# Editing a nanobody against a Pseudomonas aeruginosa ATP-binding protein

Target, an ATP-binding protein from Pseudomonas aeruginosa: ELLTSFRLSLDEPSLEAALGNAVAEFGERGEVTIELDNRLQHVPLSPNEEIHVLQIVREALSNVVRHSQAQRAWVRLSSQANGQVSIAVEDDGVGFDPQQNRSGHYGLTIMQERGQTLGSQLRFEARAPHGTRVLFSFVPTALQPSAAKEPTP

Starting nanobody, numbered sequentially along the chain: QVQLQESGGGLVQAGGSLRLSCAASGRTISSFVMGWYRQAPGKERELVATIGPSGYTIYADSVRGRFTIARDNAKNTVYLQMNSLNPEDTAVYYCNAVGKKGRPGTIEDYWGQGTQVTVSS

Modelled complex:
Amino acid sequence: ELLTSFRLSLDEPSLEAALGNAVAEFGERGEVTIELDNRLQHVPLSPNEEIHVLQIVREALSNVVRHSQAQRAWVRLSSQANGQVSIAVEDDGVGFDPQQNRSGHYGLTIMQERGQTLGSQLRFEARAPHGTRVLFSFVPTALQPSAAKEPTP
Amino acid sequence: QVQLQESGGGLVQAGGSLRLSCAASGRTISSFVMGWYRQAPGKERELVATIGPSGYTIYADSVRGRFTIARDNAKNTVYLQMNSLNPEDTAVYYCNAVGKKGRPGTIEDYWGQGTQVTVSS
């Protein structure tokens, strides 16, 4: 598909490998302990979906390293009974304020645009007792039910 | 070094409104991420709303559209306007301030003692 012709492709053999590399990269850079909790089992994402997920996660981790003063962060992926995939990046730093500096504002815009491409809106939640959770969810094209059959004709 | 004192709680009928205040002392709060959290009996403390130094706000789904957080740095105070209250909003409401403290992984985190909000049906 031409949608990815001007964007980063996965260099790694899988999304899990790409996420693992990102976690290692940002953890070392920011002296933050980052855990990857990937519970996506039997959930095939398209190459385009993988690219968007990776880039959202990378931008969220960049915010952790550059702005949060977190000691720990978590990248969590899971699926739900309705086929919905959920991705969360959480940290235990200060709360999210993307308008406090230009790089945070730009990063927010990029993440929102990529979420819209996946058919989802990014949500930001405050984590108790402190920290931020960036959350988005979507139904992968491959897991959309036989909706063409279900909403027949 | 920051002391937070909540006020404005009380008993109110469903559908009513309350305005909570959180007065800070010891230091100015202009650089802090300020927040309101609540804890109902037998439940874990949960987010209600936060507001960053720039005024960026985050709300829990359960209160979005009904509650408004605001800060007044000149008065060193944060407010929570609570409208359209229902019995599920009954809880102790806590004010929170989180700030940066130098190097990565170092933050400061302050809590008030809480104020009770009770919504009767």
């Amino acid at each position: 598909e031409l949608l990815t012709s001007f964007r980063l492709s996965l260099d790694e053999p899988s999304l899990e490998a790409a996420l693992g590399n990102a976690v290692a990269e940002f953890g070392e850079r920011g002296e933050v302990t980052i855990e990857l909790d990937n519970r996506l089992q039997h959930v095939p994402l398209s190459p385009n979906e993988e690219i968007h997920v990776l880039q959202i996660v990378r931008e969220a981790l960049s915010n952790v390293v550059r702005h949060s003063q977190a000691q720990r962060a978590w990248v969590r992926l899971s699926s739900q009974a309705n086929g919905q995939v959920s991705i969360a990046v959480e940290d235990d730093g200060v709360g999210f304020d993307p308008q406090q500096n230009r790089s945070g504002h730009y990063g927010l815009t990029i993440m929102q645009e990529r979420g819209q491409t996946l058919g989802s809106q990014l949500r930001f939640e405050a984590r108790a007792p402190h920290g931020t959770r960036v959350l988005f969810s979507f139904v992968p094209t491959a897991l959309q039910p036989s909706a063409a059959k279900e909403p027949t004709p | 070094q920051v002391q937070l004192q909540e006020s404005g709680g009380g008993l109110v009928q469903a559908g009513g409104s309350l305005r909570l205040s959180c007065a800070a002392s010891g230091r100015t709060i202009s650089s802090f991420v300020m927040g309101w959290y609540r804890q109902a009996p037998g439940k874990e403390r949960e987010l209600v709303a936060t507001i960053g130094p720039s005024g960026y706000t985050i709300y829990a789904d359960s209160v979005r559209g009904r509650f408004t957080i605001a800060r007044d740095n000149a008065k060193n105070t944060v407010y929570l306007q609570m409208n359209s209250l229902n019995p599920e909003d009954t809880a102790v409401y806590y004010c929170n301030a989180v700030g940066k403290k130098g190097r990565p992984g170092t933050i400061e985190d302050y809590w008030g003692q809480g104020t009770q909000v009770t919504v009767s049906s």

All structures and binding effects here are computed predictions, with no experimental measurement behind them.

## Gly52→Tyr/Pro53→Trp/Gly102→Gln

It would seem that Gly52→Tyr/Pro53→Trp/Gly102→Gln leaves predicted affinity much lower. In the parent, here the starting nanobody, CDR2 residue Gly52 grazes target Asp97, Pro53 packs against target Asp97 and Gln100, and Gly102 in CDR3 brushes target Gln69. The candidate has no reliable docked structure. Two large rings may crowd CDR2, but no single edit can be blamed. The parent stays.

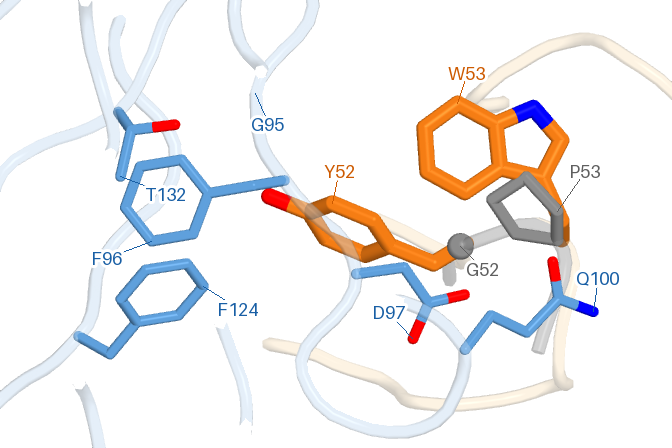
Pro53→Trp and Gly52→Tyr near target Phe96, Asp97 and Gln100, with old side chains gray, new ones orange and target residues blue. The close-ups each come from a single predicted structure, whose polar contacts are dashed; only those that persist from model to model count as bonds in the text.

## Gly52→His

Gly52→His probably binds more loosely than the parent, by prediction. The light contact with target Asp97 gives way to an uncertain binding arrangement. Glycine has no side chain and tolerates unusual backbone angles, so histidine may demand space or geometry that this loop lacks.

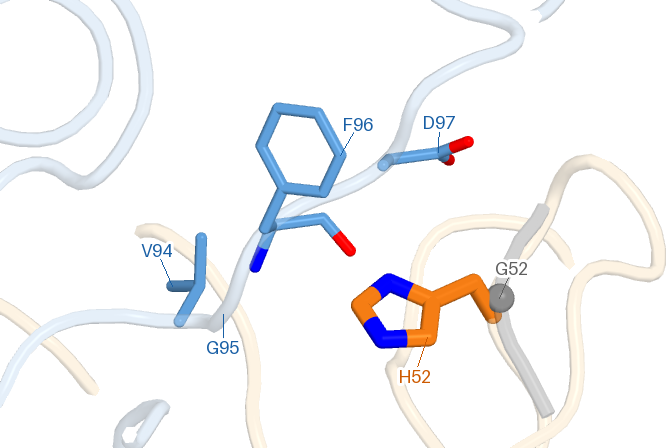
Gly52→His beside target Val94, Gly95, Phe96 and Asp97.

## Ser54→Gln

The predicted result of Ser54→Gln is a large setback. Ser54 in CDR2 hydrogen-bonds to target Asp97 through both backbone and side chain, and rests against target Gln99. With glutamine, the complex cannot be modelled confidently. Glutamine also donates hydrogen bonds, but its longer reach may spoil this close pairing.

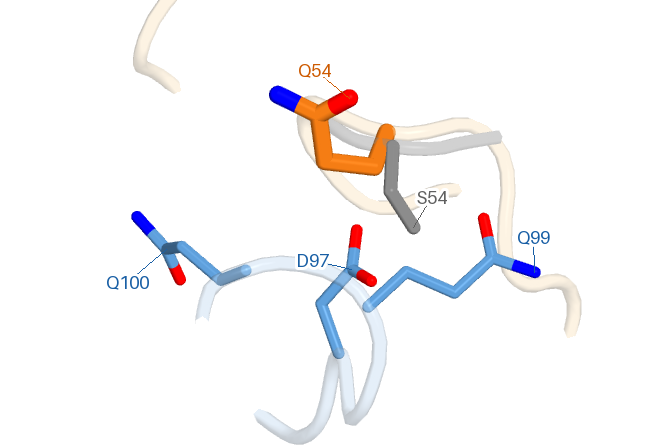
Ser54→Gln with target Asp97, Gln99 and Gln100.

## Gly102→Leu

Gly102→Leu is expected to leave affinity about intact. Glycine only skims target Gln69, and leucine finds no lasting partner, so its hydrophobic surface apparently goes unused. Elsewhere, binder Arg64 no longer sits near the like-charged target Arg123, without evident benefit. The edit is not kept.

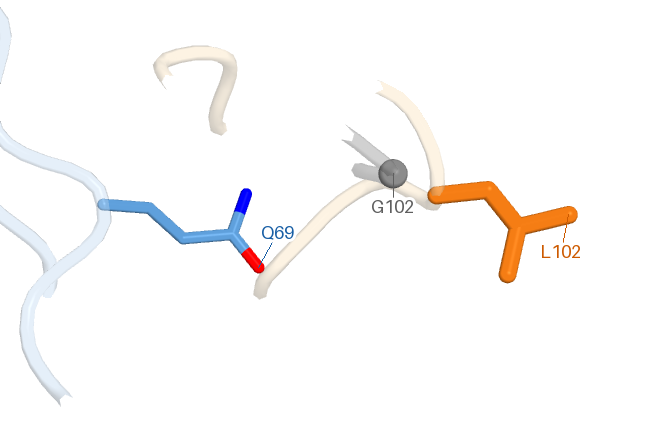
Gly102→Leu near target Gln69.

## Ile58→Phe/Gly105→Tyr/Ile107→Val

Ile58→Phe/Gly105→Tyr/Ile107→Val appears to leave modelled affinity far lower. Ile58 in CDR2 lies against target strand residues Phe124 and Glu125. In CDR3, the Gly105 backbone hydrogen-bonds to target Gln69 and Gln71, while Ile107 packs against target Gly93 and His130. The candidate has no dependable placement, and the three effects cannot be separated.

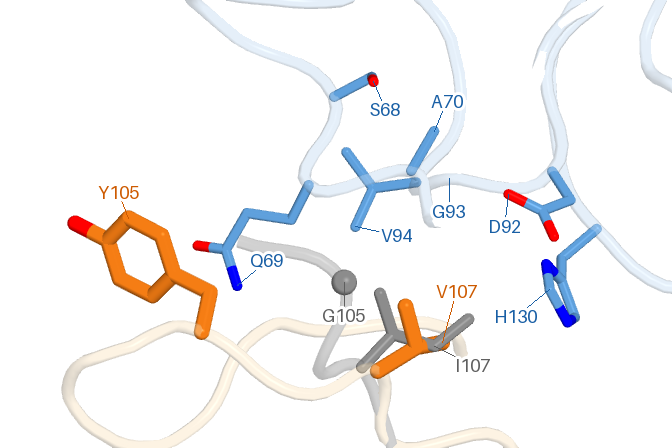
Ile107→Val and Gly105→Tyr, overlaid on the parent's pose, near target Gln69, Gly93, Val94 and His130.

## Gly105→Asn

Gly105→Asn is predicted to bind more tightly than the parent. Asparagine keeps backbone hydrogen bonds to target Gln69 and Gln71, and its side chain adds bonds to the backbone of target Gly30 and Ala70. A short amide suits exposed backbone because it can both donate and accept hydrogen bonds. These gains seem to outweigh the bonds that binder Arg103 and Thr106 lose to target Gln69. This candidate becomes the parent.

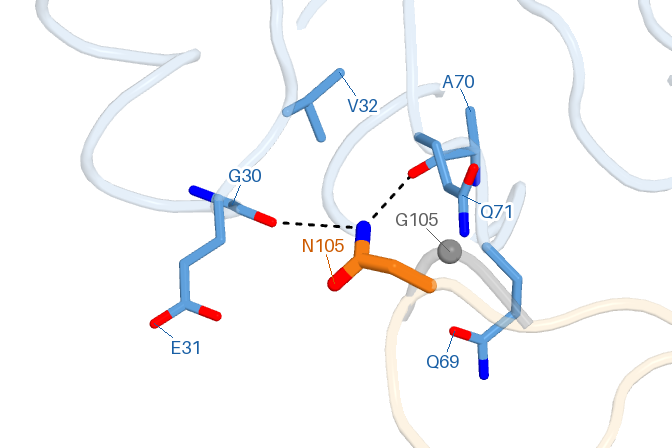
Gly105→Asn among target Gly30, Gln69, Ala70 and Gln71.

## Gly52→Ile

For Gly52→Ile, the prediction is a severe setback. Where glycine lightly touches target Asp97, isoleucine yields no trustworthy complex. A branched aliphatic group fails as histidine does, which suggests a problem of size or backbone shape more than polarity.

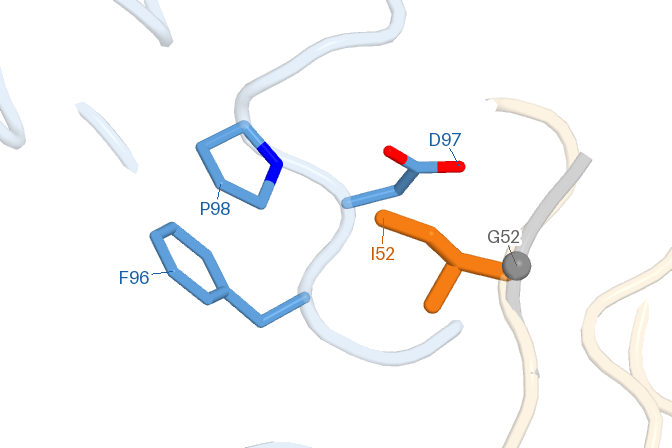
Gly52→Ile, overlaid on the parent's pose, beside target Phe96, Asp97 and Pro98.

## Gly52→Phe/Asn105→Gly/Thr106→Ser

Gly52→Phe/Asn105→Gly/Thr106→Ser is expected to lower affinity. Phe52 does pack against target Phe96 and Asp97, but binder Pro53 loses target Asp97 and Gln100, and binder Tyr56 trades target Phe96 for Gln99. The ring may be displacing its neighbors. In CDR3, Ser106 gains a backbone hydrogen bond to target Gln69, while Gly105 gives up the bonds to target Gly30 and Ala70. Either loop could account for the decline, and the parent stands.

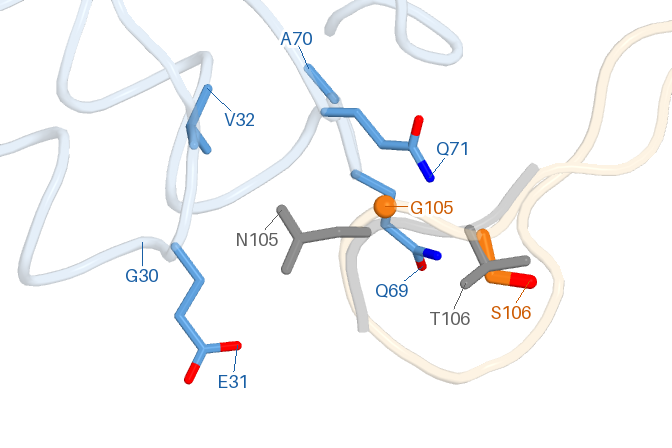
Asn105→Gly and Thr106→Ser near target Gly30, Gln69, Ala70 and Gln71.

## Lys100→Gln

It would seem that Lys100→Gln sharply reduces predicted affinity. This CDR3 lysine lies along target Gln69 and Val94 and hydrogen-bonds to the backbone of His67, in a target helix. The glutamine candidate cannot be placed with confidence. Shorter and uncharged, glutamine may be unable to reproduce that anchor.

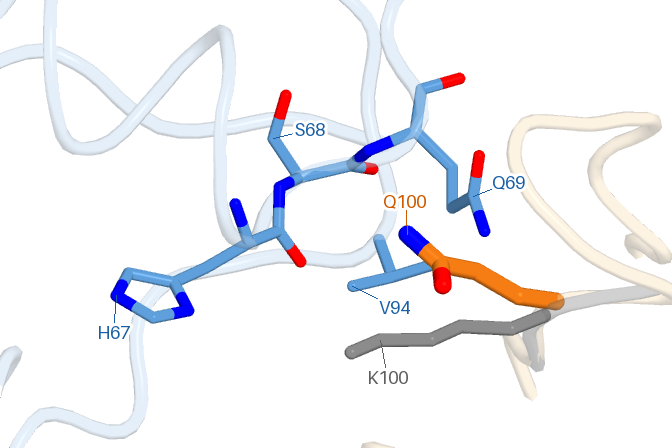
Lys100→Gln, overlaid on the parent's pose, with target His67, Ser68, Gln69 and Val94.

## Tyr56→Phe

Tyr56→Phe is probably a looser binder than the parent in the model. Both rings at this CDR2 position pack against target loop residues Phe96, Asp97 and Pro98. The only chemical difference is the hydroxyl, and the contacts do not explain why it matters.

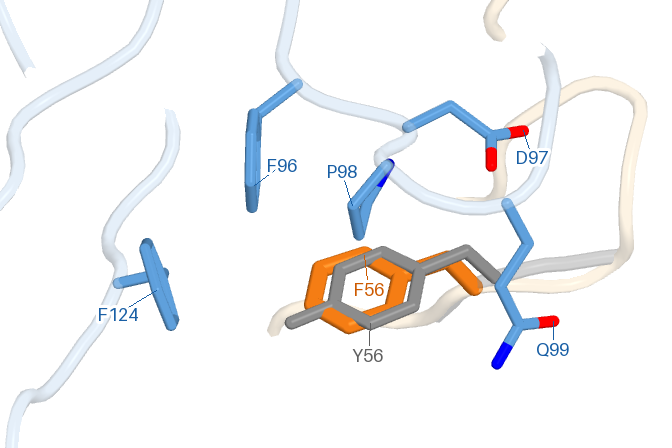
Tyr56→Phe against target Phe96, Asp97 and Pro98.

## Ile107→Leu

The computed verdict on Ile107→Leu is a major setback. In the parent, isoleucine nestles against target Gly93, Val94 and His130, whereas leucine leaves the docking unresolved. The two are equal in size and similarly hydrophobic but branch at different carbons, so this site appears sensitive to shape.

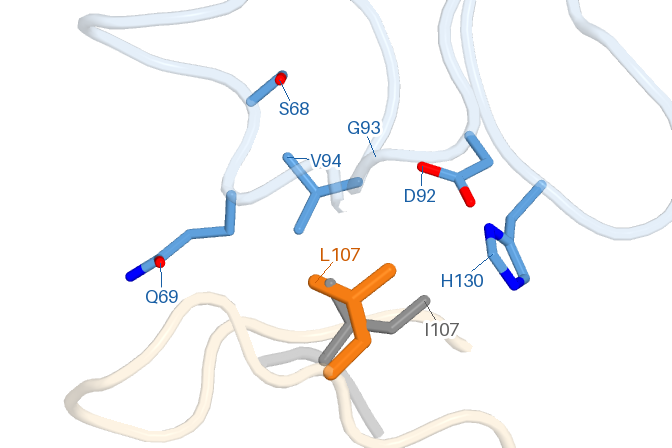
Ile107→Leu near target Gly93, Val94 and His130.

## Val33→Thr/Ile58→Leu/Thr106→Ser

Val33→Thr/Ile58→Leu/Thr106→Ser is expected to raise affinity. In CDR1, Val33 only grazes target Val94 and Gly95, while the similarly shaped threonine offers a hydroxyl that bonds to the Val94 backbone. Leu58 keeps target Phe124 and Glu125 and also reaches Ala126. Ser106 turns a faint contact with target Gln69 into a backbone hydrogen bond.

Binder Asn105 loses its backbone bond to target Gln69, and binder Trp111 leaves target Pro129. No edit can take sole credit for the net gain, and all three pass into the new parent.

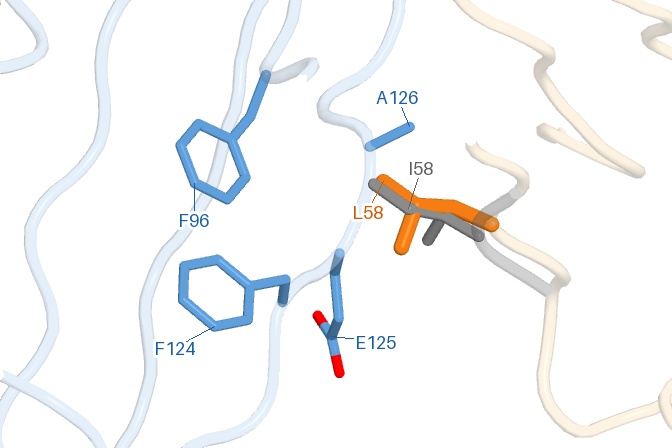
Ile58→Leu beside target Phe96, Phe124, Glu125 and Ala126.

## Thr57→Ala

Thr57→Ala appears to leave predicted affinity higher. Neither residue at this CDR2 position touches the target consistently, so contacts do not explain the gain. An indirect effect on neighboring Tyr56 and Leu58 is possible. Ala57 is carried forward.

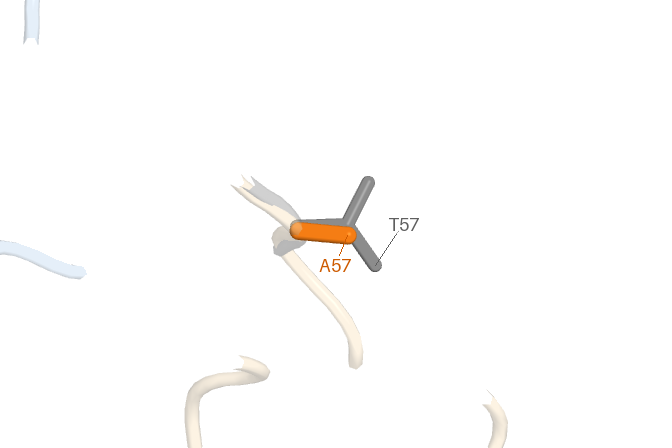
Thr57→Ala, with no target residue close enough to be drawn.

## Ile107→Thr

Ile107→Thr is predicted to bind far more loosely than the parent. Threonine keeps target Gly93 and Val94 and picks up Gln69, but loses His130. It branches at the same carbon as isoleucine, yet is smaller and polar, and probably fills the site poorly.

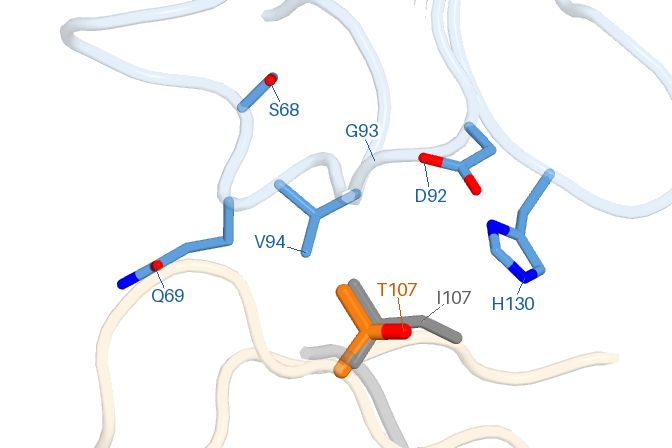
Ile107→Thr among target Gln69, Gly93, Val94 and His130.

## Thr50→Tyr

In the model, Thr50→Tyr amounts to a large setback. Thr50 in CDR2 packs against target Ala126. Tyrosine retains that contact, adds target Gly95 and hydrogen-bonds to the backbone of target Phe96. However, binder Tyr37 loses target Pro129, and binder Leu58 loses target Ala126. The ring may win its own contacts by wedging the surrounding surfaces apart.

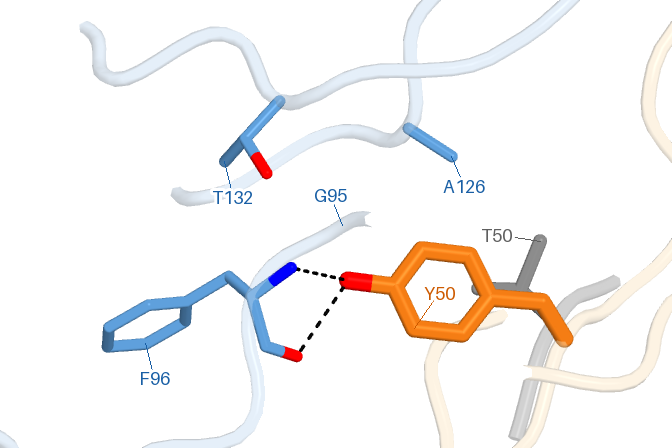
Thr50→Tyr near target Gly95, Phe96 and Ala126.

## Asn105→Gly

Asn105→Gly is expected to lower affinity. Glycine keeps the backbone bond to target Gln71 but forfeits the bonds to target Gly30 and Ala70, along with packing against Gln69 and Ala70. Binder Ile107 also loses target Gly93, although binder Arg103 regains a bond to target Gln69. This isolated reversal supports the value of the asparagine, which stays.

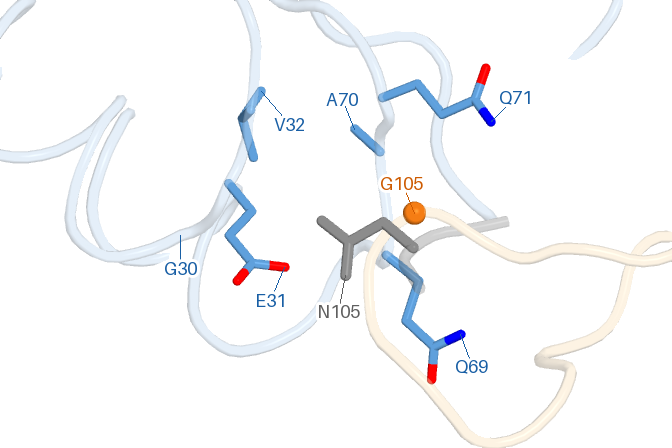
Asn105→Gly with target Gly30, Gln69, Ala70 and Gln71.

## Ile107→His

It would seem that Ile107→His leaves computed affinity much lower. Histidine packs against target Val94 and His130 and hydrogen-bonds to the latter, but loses Gly93. Binder Asn105 swaps packing against target Gln69 for a backbone bond, and binder Tyr56 loses target Asp97. A new hydrogen bond apparently cannot replace the fit of isoleucine.

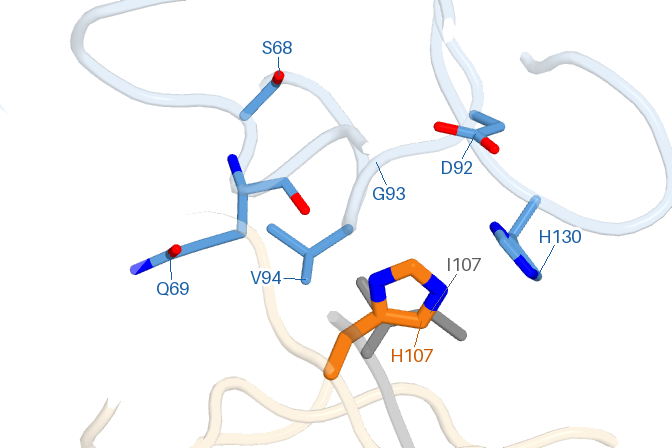
Ile107→His near target Gly93, Val94 and His130.

## What the predictions favor

The best design carries Val33→Thr/Thr57→Ala/Ile58→Leu/Gly105→Asn/Thr106→Ser. It has a confidently modelled interface and is predicted to bind much better than the starting nanobody.

Final sequence: QVQLQESGGGLVQAGGSLRLSCAASGRTISSFTMGWYRQAPGKERELVATIGPSGYALYADSVRGRFTIARDNAKNTVYLQMNSLNPEDTAVYYCNAVGKKGRPNSIEDYWGQGTQVTVSS

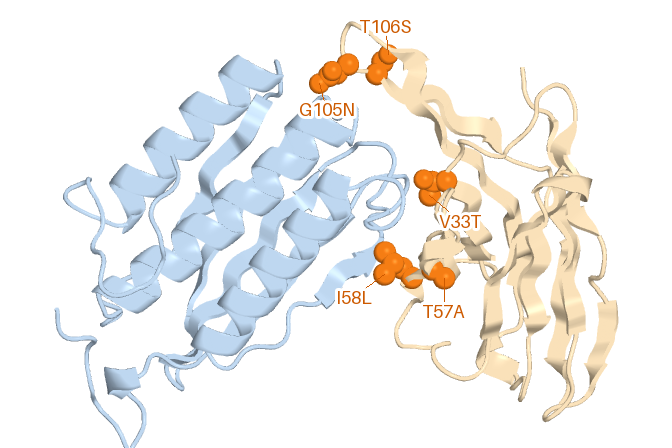
The final complex, with the target pale blue, the binder pale orange and side chains that differ from the start as orange spheres.

In CDR3, the predictions favor side chains that bond to the target's backbone: a long, charged lysine at 100 for His67, and a short asparagine at 105 for Gly30 and Ala70. Position 107 needs the particular hydrophobic shape of isoleucine against target Gly93, Val94 and His130, since leucine, threonine and histidine all fare much worse.

Along the target's Phe96–Gln100 loop, the favored CDR2 keeps Gly52 and Pro53, a short hydrogen-bonding serine at 54, and tyrosine at 56. Thr33, Leu58 and Ser106 are supported as a group, and Ala57 helps without a direct contact. The framework adds Tyr37 against target Ala128 and Pro129, Leu47 against target Ala126, and a salt bridge from Asp61 to target Arg123, though none of these is tested by an edit.

The predictions argue against bulk at binder positions 50 and 52, a longer side chain at 54, and any assumption that a conservative swap is safe. Above all, they disfavor new contacts that come at the expense of the packing around them.